Engineer: The target is a helix-turn-helix domain-containing protein, or possibly one domain of it: MEYKDDDYLTTQQVAEKFSIHAQTVYRRRKAMELFPQFKSGIFMNGRRFRYKEIRDFMQFVNTPEYKQELKKRQSVIK

The starting binder is a nanobody, numbered sequentially rather than by an antibody scheme: QVQLVESGGGLVQAEGSLRLSCLVSGDTSSNILMGWYRQAPGKQREFVARINPDGSITYADSVRGRFTISKDNSKKTLYLQMGSLQPEDTAVYYCRLLAGGEYWGQGTQVTVSS

A model of the two together, with the target as the first chain:
Amino acid sequence: MEYKDDDYLTTQQVAEKFSIHAQTVYRRRKAMELFPQFKSGIFMNGRRFRYKEIRDFMQFVNTPEYKQELKKRQSVIK
Amino acid sequence: QVQLVESGGGLVQAEGSLRLSCLVSGDTSSNILMGWYRQAPGKQREFVARINPDGSITYADSVRGRFTISKDNSKKTLYLQMGSLQPEDTAVYYCRLLAGGEYWGQGTQVTVSS
């Protein structure tokens, strides 16, 4: 299924598009919340995702930069 | 289609300064992150500096306080201002872009003489 930048996807559509389980979509959504640019693509309390942001985030998670930045943001615990 | 062209490298004496530029051409509407890496002879490529997706900046410990990364969106150019250069900074410096794909420039040689 080809989506455009301003399409809004359900959890199931994201899972199908990226060949991942819905539980993984939930974990990706939680990680996106730590990155403001990607968080802006989460709507309806996580029931909709703007395609541009989730697509870009799925590319970002496959990089060493993501792992480094995630660790930093998770280490900011009070 | 995106292309990256680095410039500004050269030979400089220790304690000197250089400013590297990376000209970005093509469609960057999906720009996720931009940064600099370097590779010294006989070593693996190493991270230098990057601008993260939210605009925050990350530096390698070895360059923090001496190097400054910045960008000028109107000129589509990423910069690396390098100060207090030491012979250990000698390397080929590469511009990296993640924007709908992973892109690298050809590299620019920086040589710091003692």

How does it sit?

Analyst: Every structure and effect here is a computed prediction, with no lab measurement behind it. The binder's I32, L33 and P53 surround the target's F60. Its R50 and R96 form salt bridges with target E69 and E65, while S30 hydrogen-bonds to target R55.

Engineer: What does L33M do? This CDR1 leucine rests against target F60 and E65.

Analyst: The modelled interaction gets weaker, with no reliable placement of the binder. Flexible methionine may fill the space less well than branched leucine. The starting design remains the template, our best so far.

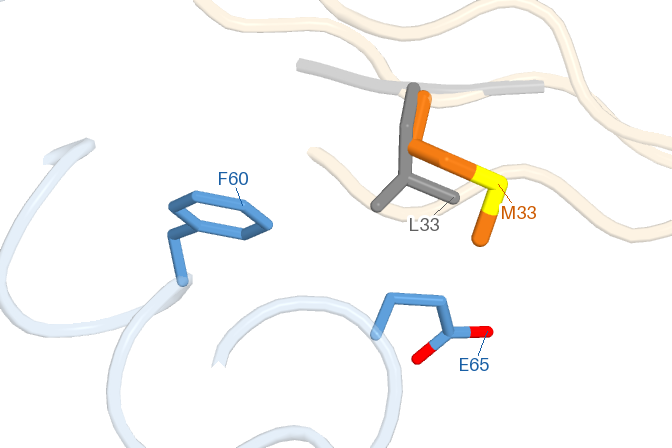
L33M overlaid on the template's pose near target F60 and E65, with the old side chain gray, the new one orange and target residues blue. Throughout, dashed lines are the polar contacts of just the one model drawn; some don't hold up in repeat predictions, and the text doesn't count them.

Engineer: Next is N52F+P53M+G100R. In CDR2, N52 hydrogen-bonds to target E69, and P53 touches Q37, F38 and F60. In CDR3, G100's backbone bonds to Q59.

Analyst: This is predicted to stabilize the complex and becomes the template. F52 meets target F35, F60 and E69, and M53's backbone bonds to Q37. R100 keeps the Q59 bond, though near the like-charged R55. Aromatic packing may outweigh the lost bridge from binder D54 to target R73, but the mutations share the credit.

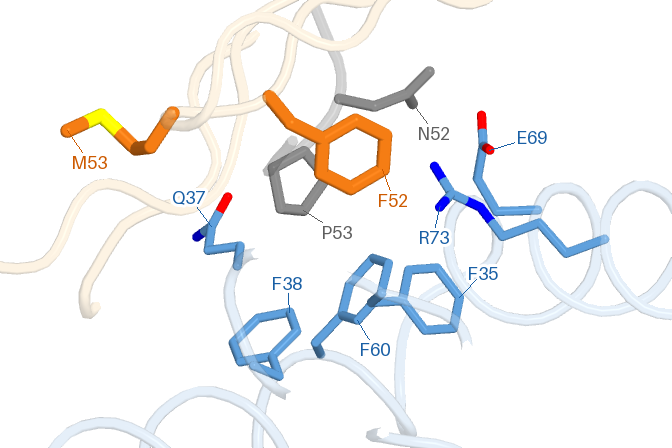
N52F and P53M beside target F35, Q37, F38, F60 and E69.

Engineer: And I32V+Y59E+R100Y? I32 contacts target F38, D56 and F60, with a backbone bond to Q37. Binder Y59 grazes target K72, and R100 bonds to target Q59.

Analyst: The modelled interaction gets much weaker, and the pose is uncertain. Valine may underfill I32's site, though any of the three could be responsible.

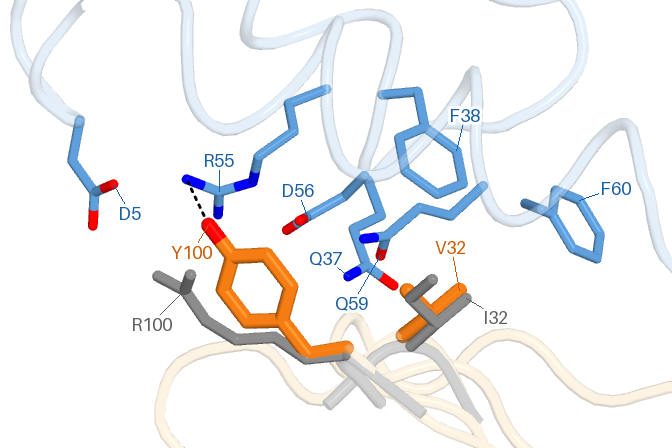
I32V and R100Y with target F38, R55, D56, Q59 and F60.

Engineer: What about G55D+R96K? Binder G55 has no lasting contact, while R96 lies against target E65 in a salt bridge.

Analyst: The modelled interaction gets stronger, and both mutations join the template. K96 keeps the bridge, binder D55 finds no steady partner, and F52 also reaches target Q37. These contacts don't clearly explain the gain.

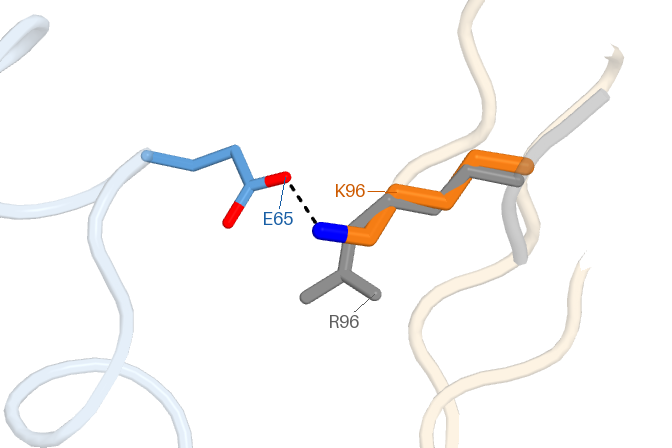
R96K beside target E65.

Engineer: Then N31T+L98F. N31 in CDR1 brushes target Q37, and L98 in CDR3 sits against F60 and T63.

Analyst: The pair is predicted to destabilize the complex. T31's backbone bonds to target Q37 and F98 adds Q59, but the binder loses I32's bond to Q37 and R50's bridge to E69. The larger ring may nudge the binder out of position.

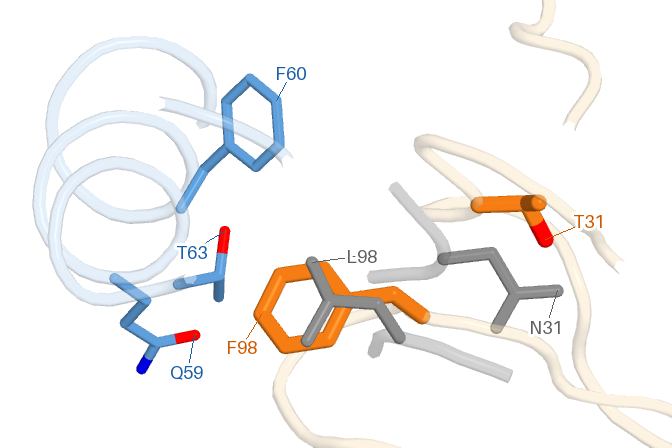
L98F and N31T with target Q59, F60 and T63.

Engineer: How does I32A fare alone, given the isoleucine's contacts with target F38, D56 and F60?

Analyst: The modelled interaction gets far weaker, with no dependable pose. Alanine probably leaves a gap beside the two target rings.

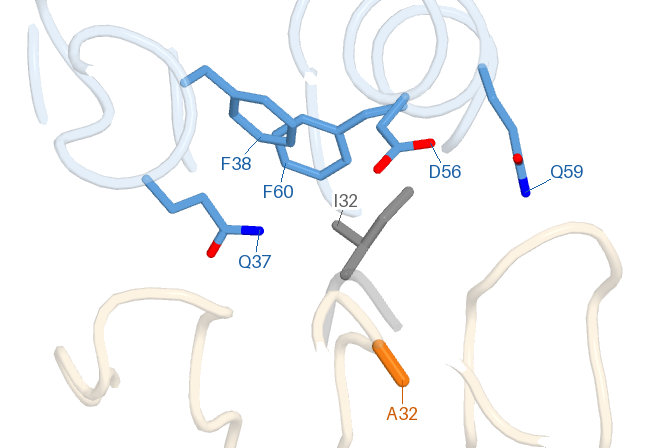
I32A overlaid on the template's pose near target F38, D56 and F60.

Engineer: Consider D54N+T58Y+R100L. D54 bonds to target Q37's backbone, T58 bonds to E69 and touches K72, and R100's backbone holds Q59.

Analyst: They are predicted to destabilize the complex severely, leaving its arrangement unclear. Tyrosine may be too bulky for T58's site, but nothing separates that from the two lost charges.

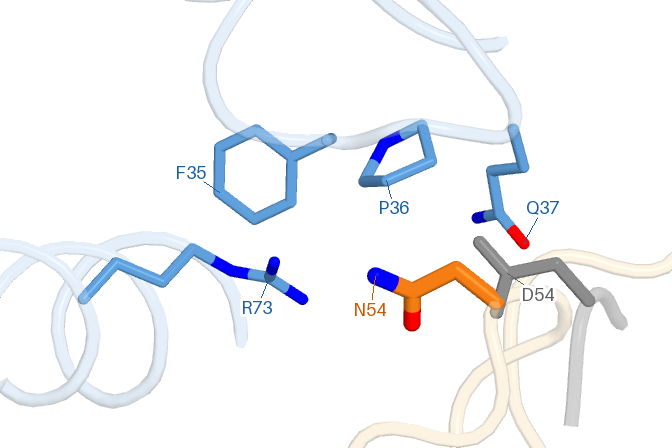
D54N near target F35, P36, Q37 and R73.

Engineer: What of I32M+R100Y? I32 still leans on target F38, D56 and F60, and R100 still bonds to Q59.

Analyst: The modelled interaction weakens sharply, and no convincing pose emerges. Methionine is hydrophobic but lacks isoleucine's branching, which may matter. The tyrosine could also contribute.

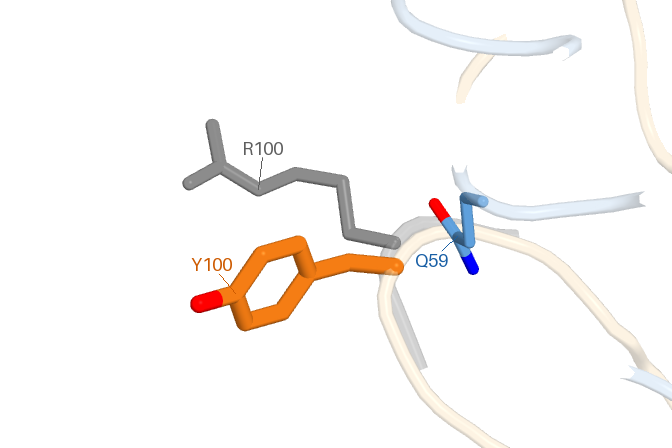
R100Y overlaid on the template's pose near target Q59.

Engineer: F52N restores the original residue, replacing a ring that touches target F35, Q37, F60 and E69. What happens?

Analyst: It is predicted to destabilize the complex greatly, and the binder has no clear placement. This isolates F52's importance in the template, probably because small, polar asparagine cannot cover the target's aromatic patch.

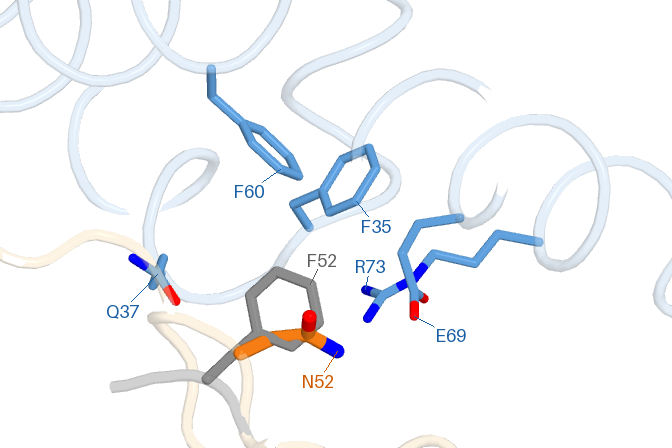
F52N overlaid on the template's pose near target F35, Q37, F60 and E69.

Engineer: And N31I, where the asparagine only skims target Q37?

Analyst: The modelled interaction gets stronger, so I31 enters the template. It too hardly reaches Q37. Binder I57 gains a backbone bond to target K72, while T58 loses some packing. The benefit may be indirect, perhaps through CDR1's shape.

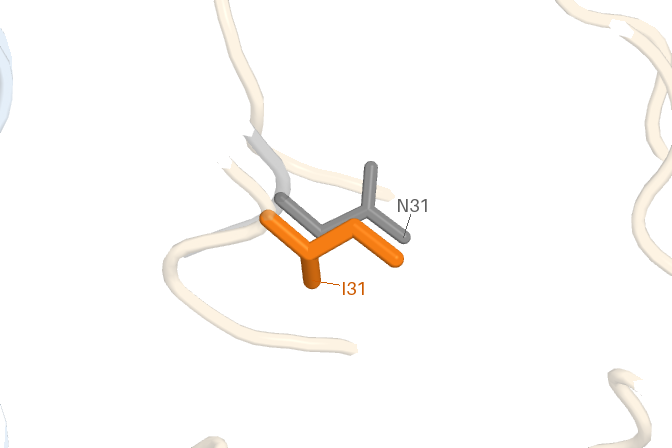
N31I, with no target residue close enough to draw.

Engineer: Next is S30T+I32L. S30 hydrogen-bonds to target R55, and I32 keeps its Q37 bond and its contacts with F38, D56 and F60.

Analyst: The modelled interaction gets much weaker. T30 lets go of R55. L32 touches Q37, F38 and F60 but loses D56 and the backbone bond, and binder M53 also loses its Q37 bond. Small shifts in branching seem to disturb the fit, though either mutation could be the cause.

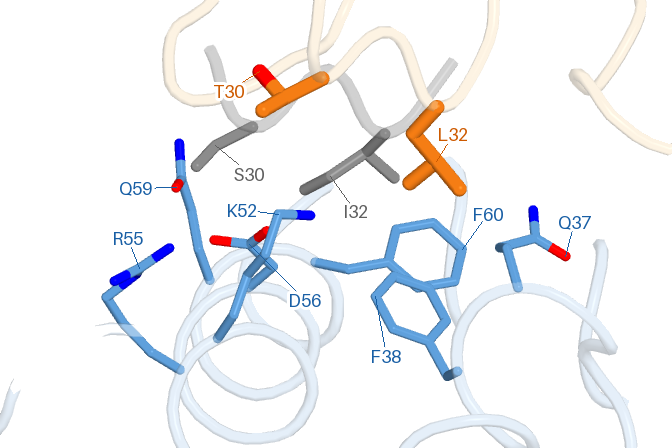
I32L and S30T with target Q37, F38, R55, D56 and F60.

Engineer: What about L33M+T58P? L33 now touches target E65, and T58 hydrogen-bonds to E69 and K72.

Analyst: A large destabilization is predicted, without a trustworthy pose. L33M was already unfavorable alone in the starting design, and proline lacks threonine's hydroxyl and backbone NH, so both may contribute.

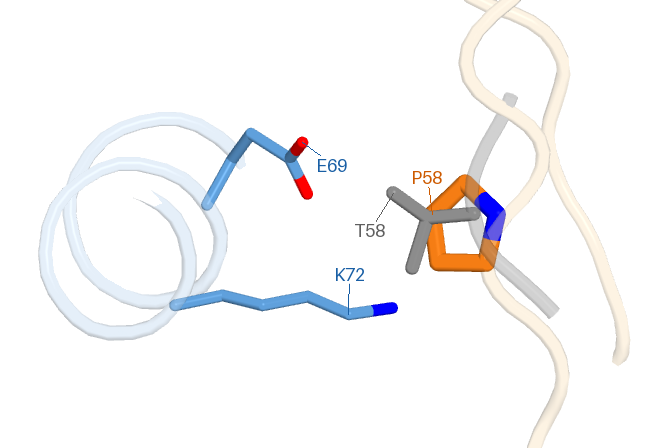
T58P beside target E69 and K72.

Engineer: And I32N+D54V? I32 lies against target F38, D56 and F60, while D54 now touches P36.

Analyst: The modelled interaction becomes far weaker, and the docking is unresolved. Polar asparagine probably suits the aromatic patch poorly, though valine's share is unknown.

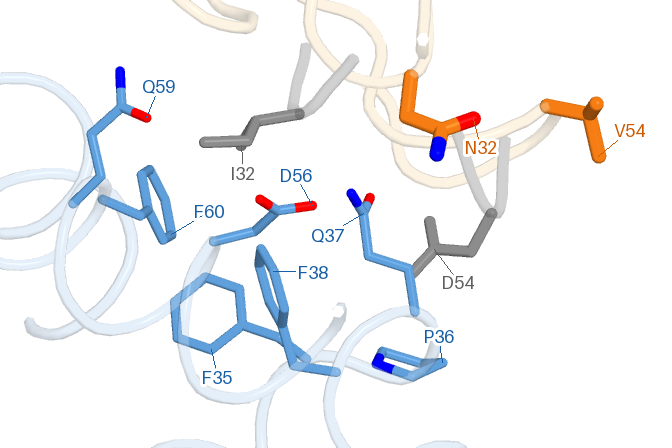
I32N and D54V overlaid on the template's pose near target P36, F38, D56 and F60.

Engineer: Then T58Q+A99N. T58 bonds to target E69 and K72, and A99's backbone bonds to Q59.

Analyst: These are predicted to destabilize the complex heavily, with no settled pose. Glutamine can hydrogen-bond but may be too long here, and asparagine might disturb CDR3.

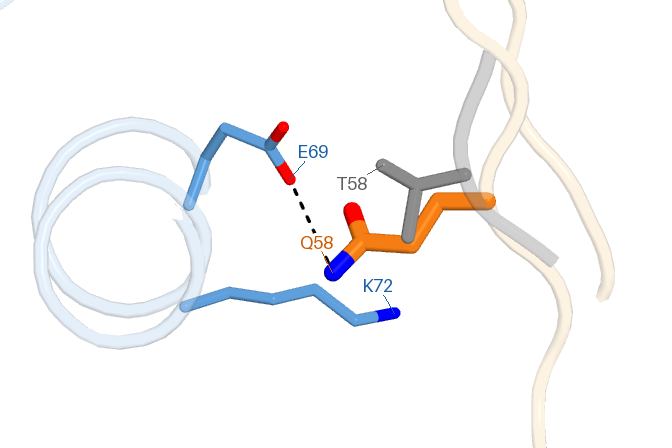
T58Q beside target E69 and K72.

Engineer: How about R50Y+I57V? R50 touches target E65, bonds to Q68 and bridges to E69. I57's backbone bonds to K72.

Analyst: The modelled interaction is essentially unchanged, so the template stays. Y50 still touches E65 and hydrogen-bonds to Q68 and E69, V57 keeps the K72 bond, and binder F47 gains contact with Q68. Together these may make up for the salt bridge.

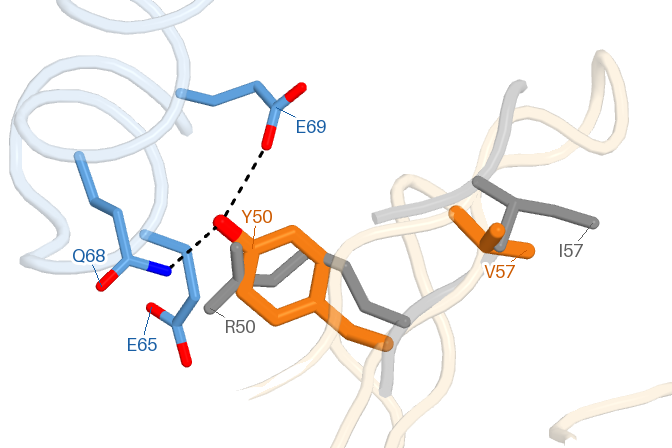
R50Y and I57V with target E65, Q68 and E69.

Engineer: What does F52Y do? The phenylalanine sits against target F35, F60 and E69.

Analyst: The modelled interaction gets much weaker. Y52 bonds to target E65's backbone but leaves F35. Binder S30 loses R55, and I32 loses D56 and its Q37 bond. Accommodating the hydroxyl probably shifts the binder and loosens CDR1.

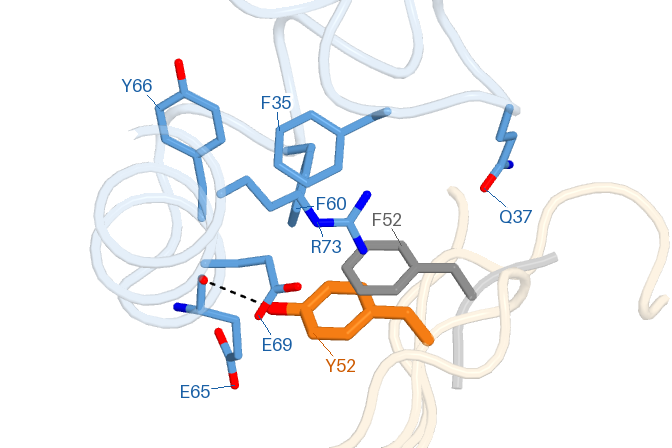
F52Y among target F35, F60, E65 and E69.

Engineer: Which design comes out best?

Analyst: It carries N31I+N52F+P53M+G55D+R96K+G100R: QVQLVESGGGLVQAEGSLRLSCLVSGDTSSIILMGWYRQAPGKQREFVARIFMDDSITYADSVRGRFTISKDNSKKTLYLQMGSLQPEDTAVYYCKLLARGEYWGQGTQVTVSS

Its modelled interaction is far stronger than the start's, although confidence in the interface is only moderate.

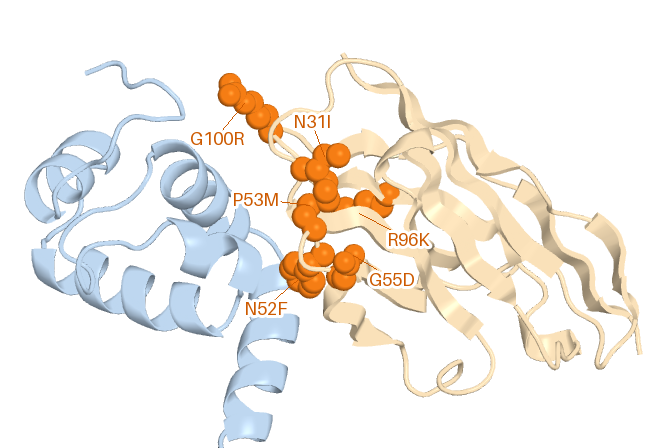
The final complex, with the target pale blue, the binder pale orange and side chains that differ from the start as orange spheres.

Engineer: So what does this target want from a binder?

Analyst: The predictions favor closely fitted hydrophobic side chains on the target's F35, F38 and F60: isoleucine at binder position 32 and phenylalanine at 52, flanked by leucines at 33 and 98. Polar partners surround them, with K96 for target E65, a hydrogen-bond donor such as arginine or tyrosine at 50 for Q68 and E69, and small hydroxyl residues at 30 and 58 for R55, E69 and K72. Isoleucine is favored at 31 despite little contact.

Avoid shrinking I32, putting methionine at 33, or making position 52 polar, even with a single hydroxyl. Replacements of S30, D54, T58, L98, A99 and R100 also fare poorly in the predictions, but appear only in combinations, so those warnings are less certain.